# Reading a nanobody interface on a DUF218 protein

The target is a DUF218 domain-containing protein from Cytophagales: MRIILVLGSPNSNDGVLSEMAESRVKVCLSLYEKENTCIILTGGYGTHFNVTEKPHAFYLKEALLKNGIPESAILSLVESRHSVEDATESKSIIEEINPEEVLVVTSDYHLQRAKIIFSAVFSQSEIFKFIPASSEKVDSKILRPLLDHEKTAVKDLIENGVRF

The starting binder is a nanobody of 123 residues: EVQLLESGGGEVQPGGSLRLSCAASGFTFSDHSMSWYRQAPGKQREWVSTIGVTGFIEKAESVKGRFTISRDNAKNTLYLQMSSLRAEDTAVYYCAKPKLRGYRYNTPSYMYWGQGTLVTVKP

Structure prediction before any mutation:
Amino acid sequence: MRIILVLGSPNSNDGVLSEMAESRVKVCLSLYEKENTCIILTGGYGTHFNVTEKPHAFYLKEALLKNGIPESAILSLVESRHSVEDATESKSIIEEINPEEVLVVTSDYHLQRAKIIFSAVFSQSEIFKFIPASSEKVDSKILRPLLDHEKTAVKDLIENGVRF
Amino acid sequence: EVQLLESGGGEVQPGGSLRLSCAASGFTFSDHSMSWYRQAPGKQREWVSTIGVTGFIEKAESVKGRFTISRDNAKNTLYLQMSSLRAEDTAVYYCAKPKLRGYRYNTPSYMYWGQGTLVTVKP
């Protein structure tokens, strides 16, 4: 049995998924194997992330259901407040299931930071595979600040470690 | 230690109403989504309703229009207002908190459970 862990990204004030989130959903759909796959979705709330009444992970769930994923395949909606919580708040369910592999789906620009965080949170990192979702079609006005943030955040993690 | 203590169950006639309460302790109540589940004799435990940290509510289809979940964060208390009760609503009702920071789990082993309160709707 394998887990697909889809990491959340900002949504609009109306709960509309971004191009980044839609790309992650598309990758999740391509990886899904009926009867062998369970899904964990992350993302709660934040002033620059999701200010709606529903957790971001709820919007990911709705997109997956709309595309034919059964609700029974979705194990958890994790209301993480930041990238470290994507890992720490998923740890207990992943360890109890003891899957053969965990496919971490996130945008290509976020992969490096996700790898650093997950390596710090999980001692058995060999079961984790990090699967990029393309940001090629994301508007440069949206993408540039995300790239700049990742550069700063990765530098901080390398210099100061993961802060729990 | 997480503790969930349900109360308010009892016997009612069909069409009647009950209000269930769940006193919570051992965690920051306002930071967590809370749920009600129920288990009829000989059946699996089933989800009834969830209220999120923002007050967002989901309900099982079988209870829409009849049951209303609510929370009082100042009193660390979860409620279930039940109306238009039917015989098929007879069950032990459980207050539940996810073990993780989650909205709802499809796997009951990832929840903290109360001891439950019995609701009996007479035939």

The site spans a target strand (Ser76 to Val78), a helical face carrying Glu89, Ser92, Ile93 and Glu96, and a patch running from Tyr45 to Lys61. The binder's CDR3 loop lies along the strand and the helical face, CDR2 covers the patch, and Ser33 in CDR1 reaches the target's Glu79. Numbering is sequential along each chain and follows no antibody scheme.

Every structure and binding effect here is computed rather than measured. Each step makes one or two replacements in the running best, initially the starting binder, and is compared with it.

## CDR2 and CDR3 around the target's Lys61

Step 1. Do glutamine in place of Glu58 and phenylalanine in place of Ser109 do anything to binding?

Result: Yes, they greatly weaken predicted binding, and neither is kept. In the starting binder, Glu58 rests on the target's Phe58 and forms a salt bridge with its Lys61, while Ser109 hydrogen-bonds to the target's Glu96. The variant yields no reliable bound structure. Losing the charge or the hydroxyl could be responsible, but the two cannot be separated.

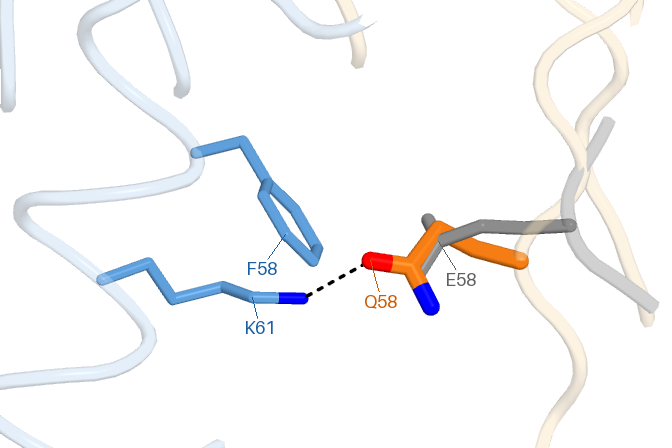
Glutamine in place of binder Glu58, with the old side chain gray, the new one orange, and target Phe58 and Lys61 blue. Here and below, any dashes link polar atoms that lie close in one sampled model; some don't hold up in repeat predictions, and the text doesn't count them.

Step 2. If the running best acquires asparagine in place of both Glu58 and Tyr105, which way does binding move?

Result: Sharply downward, the prediction says, so the starting binder stays. Asparagine cannot supply the negative charge that pairs with target Lys61, and it lacks the ring that Tyr105 lays against target Ser76 and Ile93. Either loss may matter, though the complex is too uncertain to show new contacts.

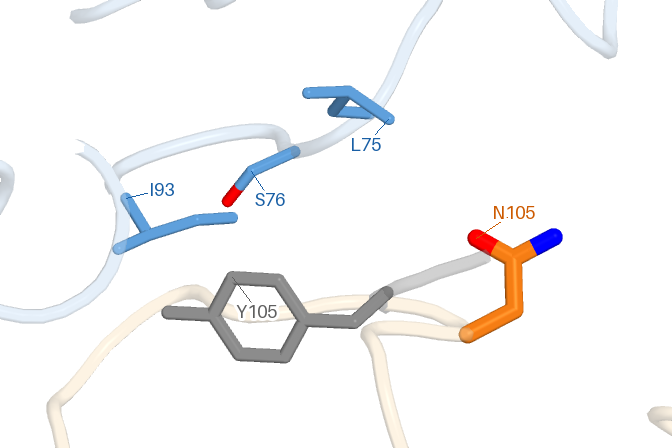
Asparagine in place of binder Tyr105, with target Leu75, Ser76 and Ile93.

Step 3. How does lysine in place of Arg104 affect recognition of the target?

Result: Predicted recognition suffers, and arginine stays. Both side chains form a salt bridge with target Glu71 and sit near the like charge of target Lys61. The lysine variant even adds a hydrogen bond from its backbone to target Ser76, so the contacts do not explain the decline.

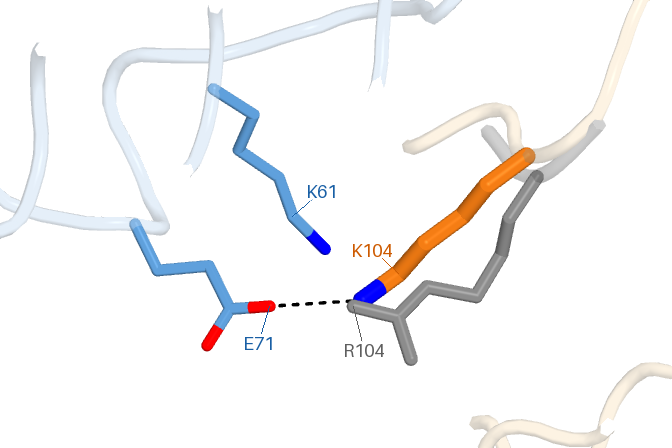
Lysine in place of binder Arg104, with target Lys61 and Glu71.

## CDR2 beside the target's Tyr45

Step 4. With arginine in place of Thr54, does the binder become less sticky toward the target?

Result: No, it is predicted to be stickier, and it becomes the running best. Both residues lie against target Tyr45 and Glu53, but the hydrogen bond to the target backbone moves from Glu53 to Val51. Arginine's reach may suit this loop, as may a positive charge near the acidic Glu53.

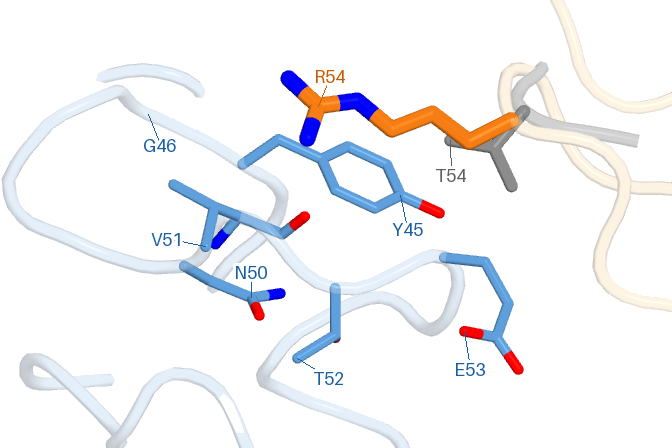
Arginine in place of binder Thr54, with target Tyr45, Val51 and Glu53.

## The helical face and its surroundings

Step 5. Do arginine in place of Gly102 and lysine in place of Tyr110 change binding at all?

Result: Yes, computed binding is far weaker, and both are dropped. Gly102 only grazes the target from Leu77 to Glu79, whereas Tyr110 covers target Ile93 and hydrogen-bonds to Glu96. No dependable pose emerges for the variant. Two new charges near the hydrophobic Ile93 may be hard to accommodate.

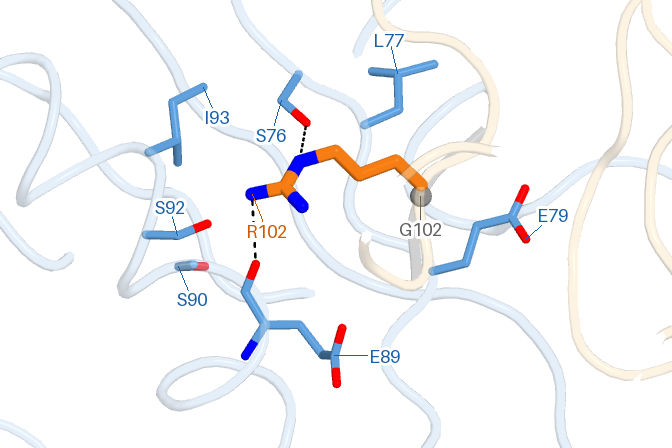
Arginine in place of binder Gly102, with target Leu77, Glu79, Glu89 and Ile93.

Step 6. Suppose the running best takes lysine in place of Leu100 and isoleucine in place of Gly102. Where does binding go?

Result: Upward in the prediction, and both carry forward. Leu100 touches target Ile93, while lysine leans on Glu89 instead, and the new Ile102 takes over the Ile93 contact. Binder Arg104 also gains a backbone hydrogen bond with target Leu77, and Tyr105 meets target Leu75. Isoleucine plausibly fills space that glycine leaves empty, but the gain belongs to the pair.

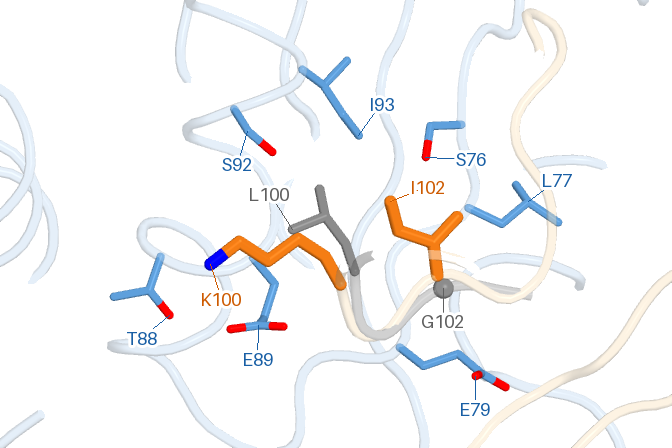
Isoleucine in place of binder Gly102 and lysine in place of Leu100, with target Leu77, Glu89 and Ile93.

Step 7. What happens to recognition with phenylalanine in place of Val53 and arginine in place of Thr107?

Result: Modelled recognition suffers, and the running best is unchanged. In CDR2, phenylalanine keeps valine's contact with target Tyr45 and extends to Glu79. In CDR3, arginine settles against target Leu75, which threonine only brushes. Binder Tyr110 gains a hydrogen bond to target Ser92, while Tyr105 loses touch with target Ser76. Contacts mostly grow, so they offer no clear explanation.

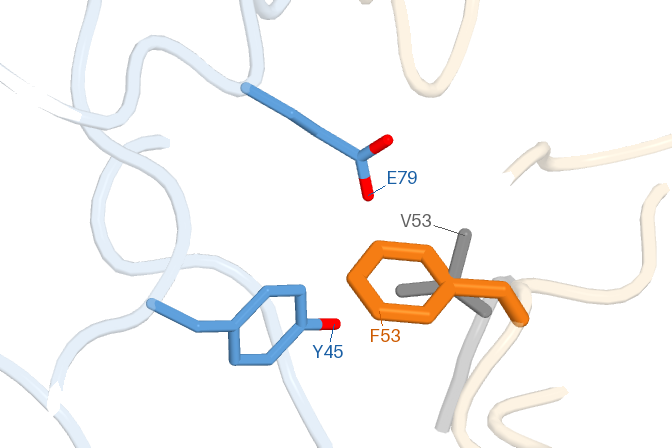
Phenylalanine in place of binder Val53, with target Tyr45 and Glu79.

Step 8. Is the binder less sticky with asparagine in place of Lys100 and glutamine in place of Tyr110?

Result: No, it is expected to be stickier, and this is the new running best. Asparagine keeps the contact with target Glu89 and adds a hydrogen bond to Ser92. Tyr110 lies against target Ser92 and Glu96 and bonds to the serine's backbone, whereas glutamine bonds to both side chains. Amides may be a good match for these polar groups.

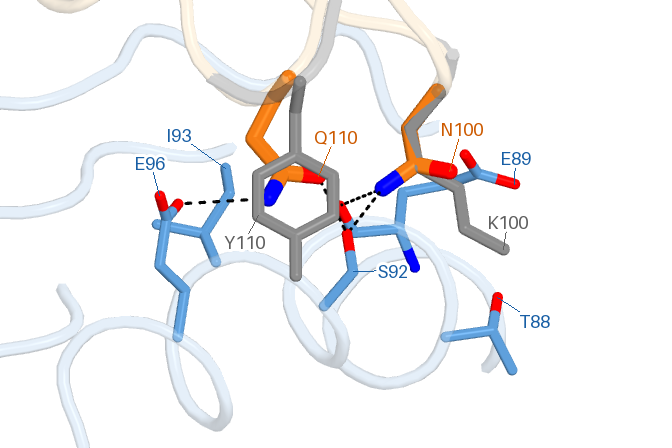
Glutamine in place of binder Tyr110 and asparagine in place of Lys100, with target Glu89, Ser92 and Glu96.

Step 9. Do leucine in place of Asn100 and arginine in place of Thr107 make any difference to binding?

Result: Yes, they strengthen predicted binding, and both are kept. Leucine gives up the hydrogen bond to target Ser92 but touches Ile93 as well as Glu89. Arginine skims target Leu75, Glu96 and Ile97, where threonine has no lasting contact.

Elsewhere, binder Ile102 meets target Val78, Tyr105 meets target Glu96, and Asn106 bonds to the backbone of target Ser72, while Phe56 leaves target Glu53. A better-seated CDR3 is a reasonable inference, though neither replacement is tested alone.

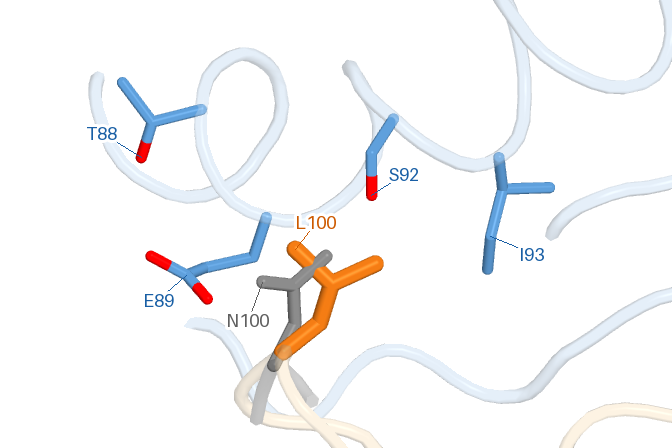
Leucine in place of binder Asn100, with target Glu89, Ser92 and Ile93.

Step 10. If the running best acquires asparagine in place of Arg107 and tyrosine in place of Gln110, which way does binding move?

Result: Downward, by the computation, and neither is kept. Asn107 hydrogen-bonds to target Glu96, which arginine only skims. Tyrosine keeps glutamine's bond to Glu96, bonds to the backbone of target Ser92 instead of its side chain, and adds contact with Ile93. However, binder Arg104 loses its backbone bonds to target Ser76 and Leu77, and Tyr105 leaves Glu96. Those losses may outweigh the local gains.

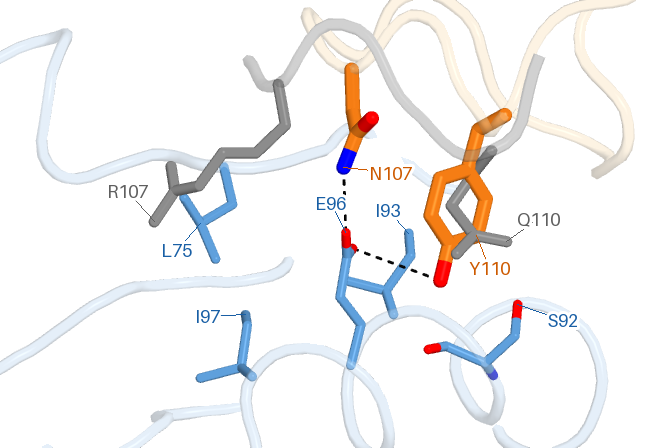
Tyrosine in place of binder Gln110 and asparagine in place of Arg107, with target Ser92, Ile93 and Glu96.

## The target strand and the CDR2 patch

Step 11. How is recognition affected by tyrosine in place of Ile102 and histidine in place of Ser109?

Result: Predicted recognition suffers badly, and both are set aside. Tyrosine keeps the contact with target Val78 and reaches Ile93, which binder Leu100 no longer touches. Histidine rests on target Glu96 without serine's hydrogen bond. Among other shifts, binder Arg104 loses its bond to target Ser76. Crowding by the larger side chains is one possible cause.

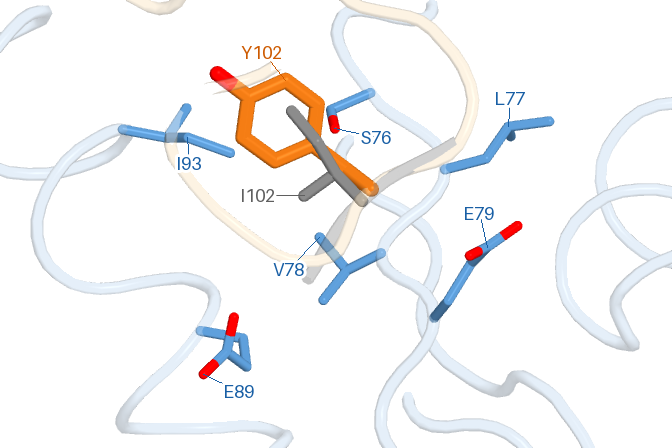
Tyrosine in place of binder Ile102, with target Ser76, Val78 and Ile93.

Step 12. With isoleucine in place of Arg54 and asparagine in place of Phe56, does the binder lose stickiness?

Result: Yes, it is predicted to be far less sticky, so the running best stands. Isoleucine's side chain cannot make arginine's hydrogen bond to target Val51, and asparagine lacks the ring that sits against target Lys54 and Phe58. CDR2 may lose its hold, but the variant cannot be placed on the target with confidence.

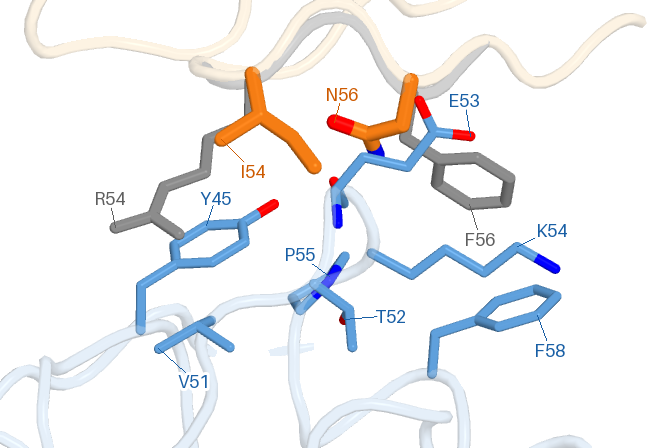
Isoleucine in place of binder Arg54 and asparagine in place of Phe56, laid onto the earlier design's pose, with target Tyr45, Val51, Lys54 and Phe58.

Step 13. Does histidine in place of Ile102 do anything to binding?

Result: Yes, it weakens modelled binding, and isoleucine stays. Histidine trades contact with target Val78 for Ile93, and hydrogen-bonds to Ser76 and the backbone of Glu89. Binder Arg107 gains a salt bridge with target Glu96, but Leu100 leaves Ile93 and Arg104 loses its backbone bonds to the target strand. The polar ring seems to find partners at its neighbours' expense.

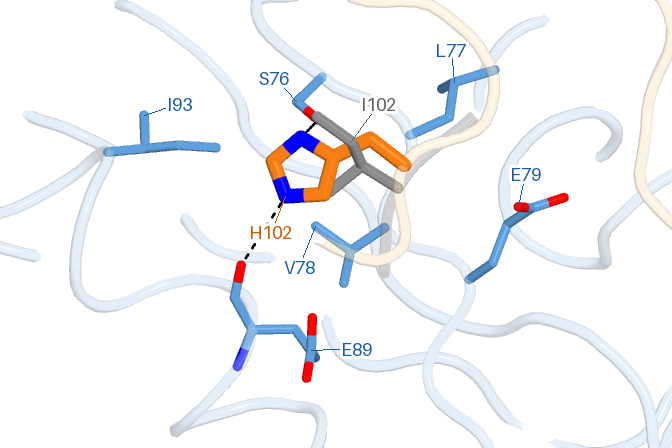
Histidine in place of binder Ile102, with target Ser76, Val78, Glu89 and Ile93.

Step 14. Given histidine in place of Arg54 and phenylalanine in place of Tyr105, where does binding go?

Result: Downward, the prediction suggests, and neither carries forward. Histidine stays against target Tyr45 and Glu53 but lacks the bond to Val51. Phenylalanine, having no hydroxyl, loses the bond to target Glu96 and shifts from Leu75 to Ser76 while still touching Ile93. Binder Arg104 again loses its strand bonds as Arg107 pairs with Glu96, and Val53 leaves target Tyr45. Either replacement could be the costly one.

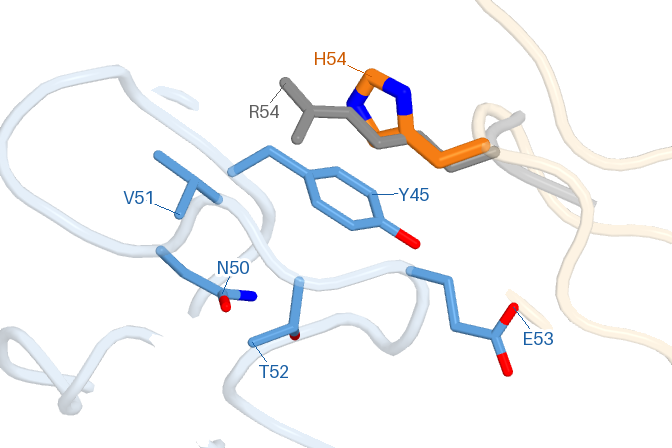
Histidine in place of binder Arg54, with target Tyr45, Val51 and Glu53.

## Around the target's Glu79, Glu89 and Phe58

Step 15. What do alanine in place of Ser33 and phenylalanine in place of Leu100 mean for recognition?

Result: Predicted recognition looks essentially the same, and the running best is retained. Alanine gives up serine's hydrogen bond to target Glu79. Phenylalanine keeps the contact with target Glu89 and exchanges Ile93 for Ser92. Binder Gln110 loses its hydrogen bonds to the helix, and Ile102 leaves target Val78. The contacts do not show why these losses cost so little.

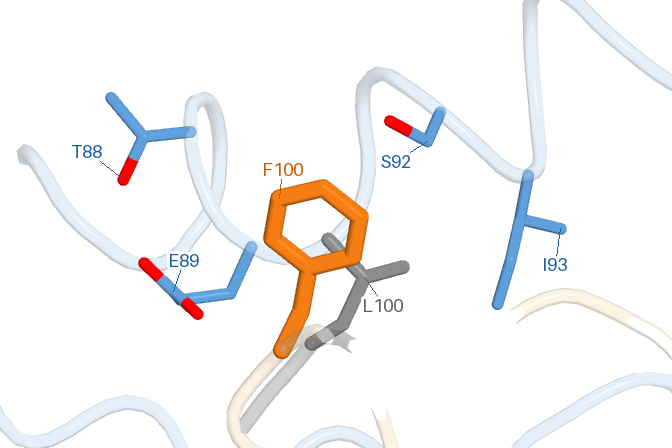
Phenylalanine in place of binder Leu100, with target Glu89, Ser92 and Ile93.

Step 16. Does isoleucine in place of Phe56 make the binder less sticky?

Result: Yes, it is computed to be less sticky, and phenylalanine stays. The ring touches target Lys54 and Phe58, while isoleucine reaches only Lys54. Binder Tyr103 picks up contact with Phe58 and Arg54 bonds to the backbone of target Thr52, but Tyr105 loses its packing against target Glu96 and Asn106 its bond to target Ser72. A broad aromatic face probably spans this patch better than a branched side chain.

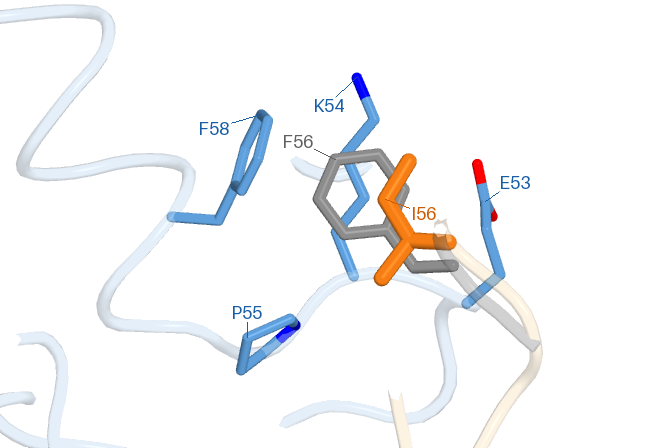
Isoleucine in place of binder Phe56, with target Lys54, Pro55 and Phe58.

## The whole interface

The overall best is the design from step 9: EVQLLESGGGEVQPGGSLRLSCAASGFTFSDHSMSWYRQAPGKQREWVSTIGVRGFIEKAESVKGRFTISRDNAKNTLYLQMSSLRAEDTAVYYCAKPKLRIYRYNRPSQMYWGQGTLVTVKP

It differs from the start by Arg54, Ile102, Arg107 and Gln110, with position 100 back at leucine. Its predicted binding is far better than the starting binder's, and its interface is modelled with confidence.

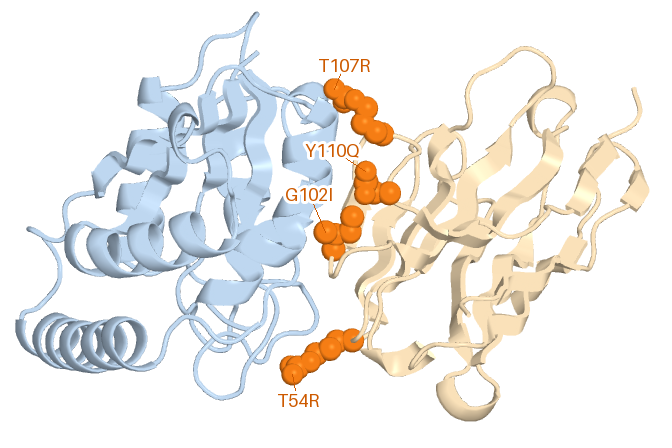
The final complex, with the target pale blue, the binder pale orange, and side chains that differ from the start as orange spheres.

The predictions favor a CDR3 that pairs backbone to backbone with the target's Leu75, Leu77 and Glu79, through binder Arg101, Tyr103, Arg104 and Asn106. Variants that lose Arg104's backbone bonds fare worse even when they add contacts elsewhere, and arginine is preferred to lysine there.

Beside target Ile93 and Val78, the favored combination is leucine at binder position 100 and isoleucine at 102. Position 100 appears fairly tolerant, whereas histidine at 102 hurts, and arginine or tyrosine there appears only in much poorer pairs. Target Ser92 and Glu96 seem best served by hydrogen-bonding side chains, here binder Tyr105, Ser109 and Gln110. The separate value of Arg107 is unresolved.

In CDR2, the predictions favor arginine at 54 and an aromatic ring at 56, each supported by a single replacement. An acid at 58, facing target Lys61, also looks worth keeping, though that evidence comes only from pairs. The changes to avoid are those that strip away these CDR2 contacts, or that gain a side-chain contact while loosening CDR3 from the target strand.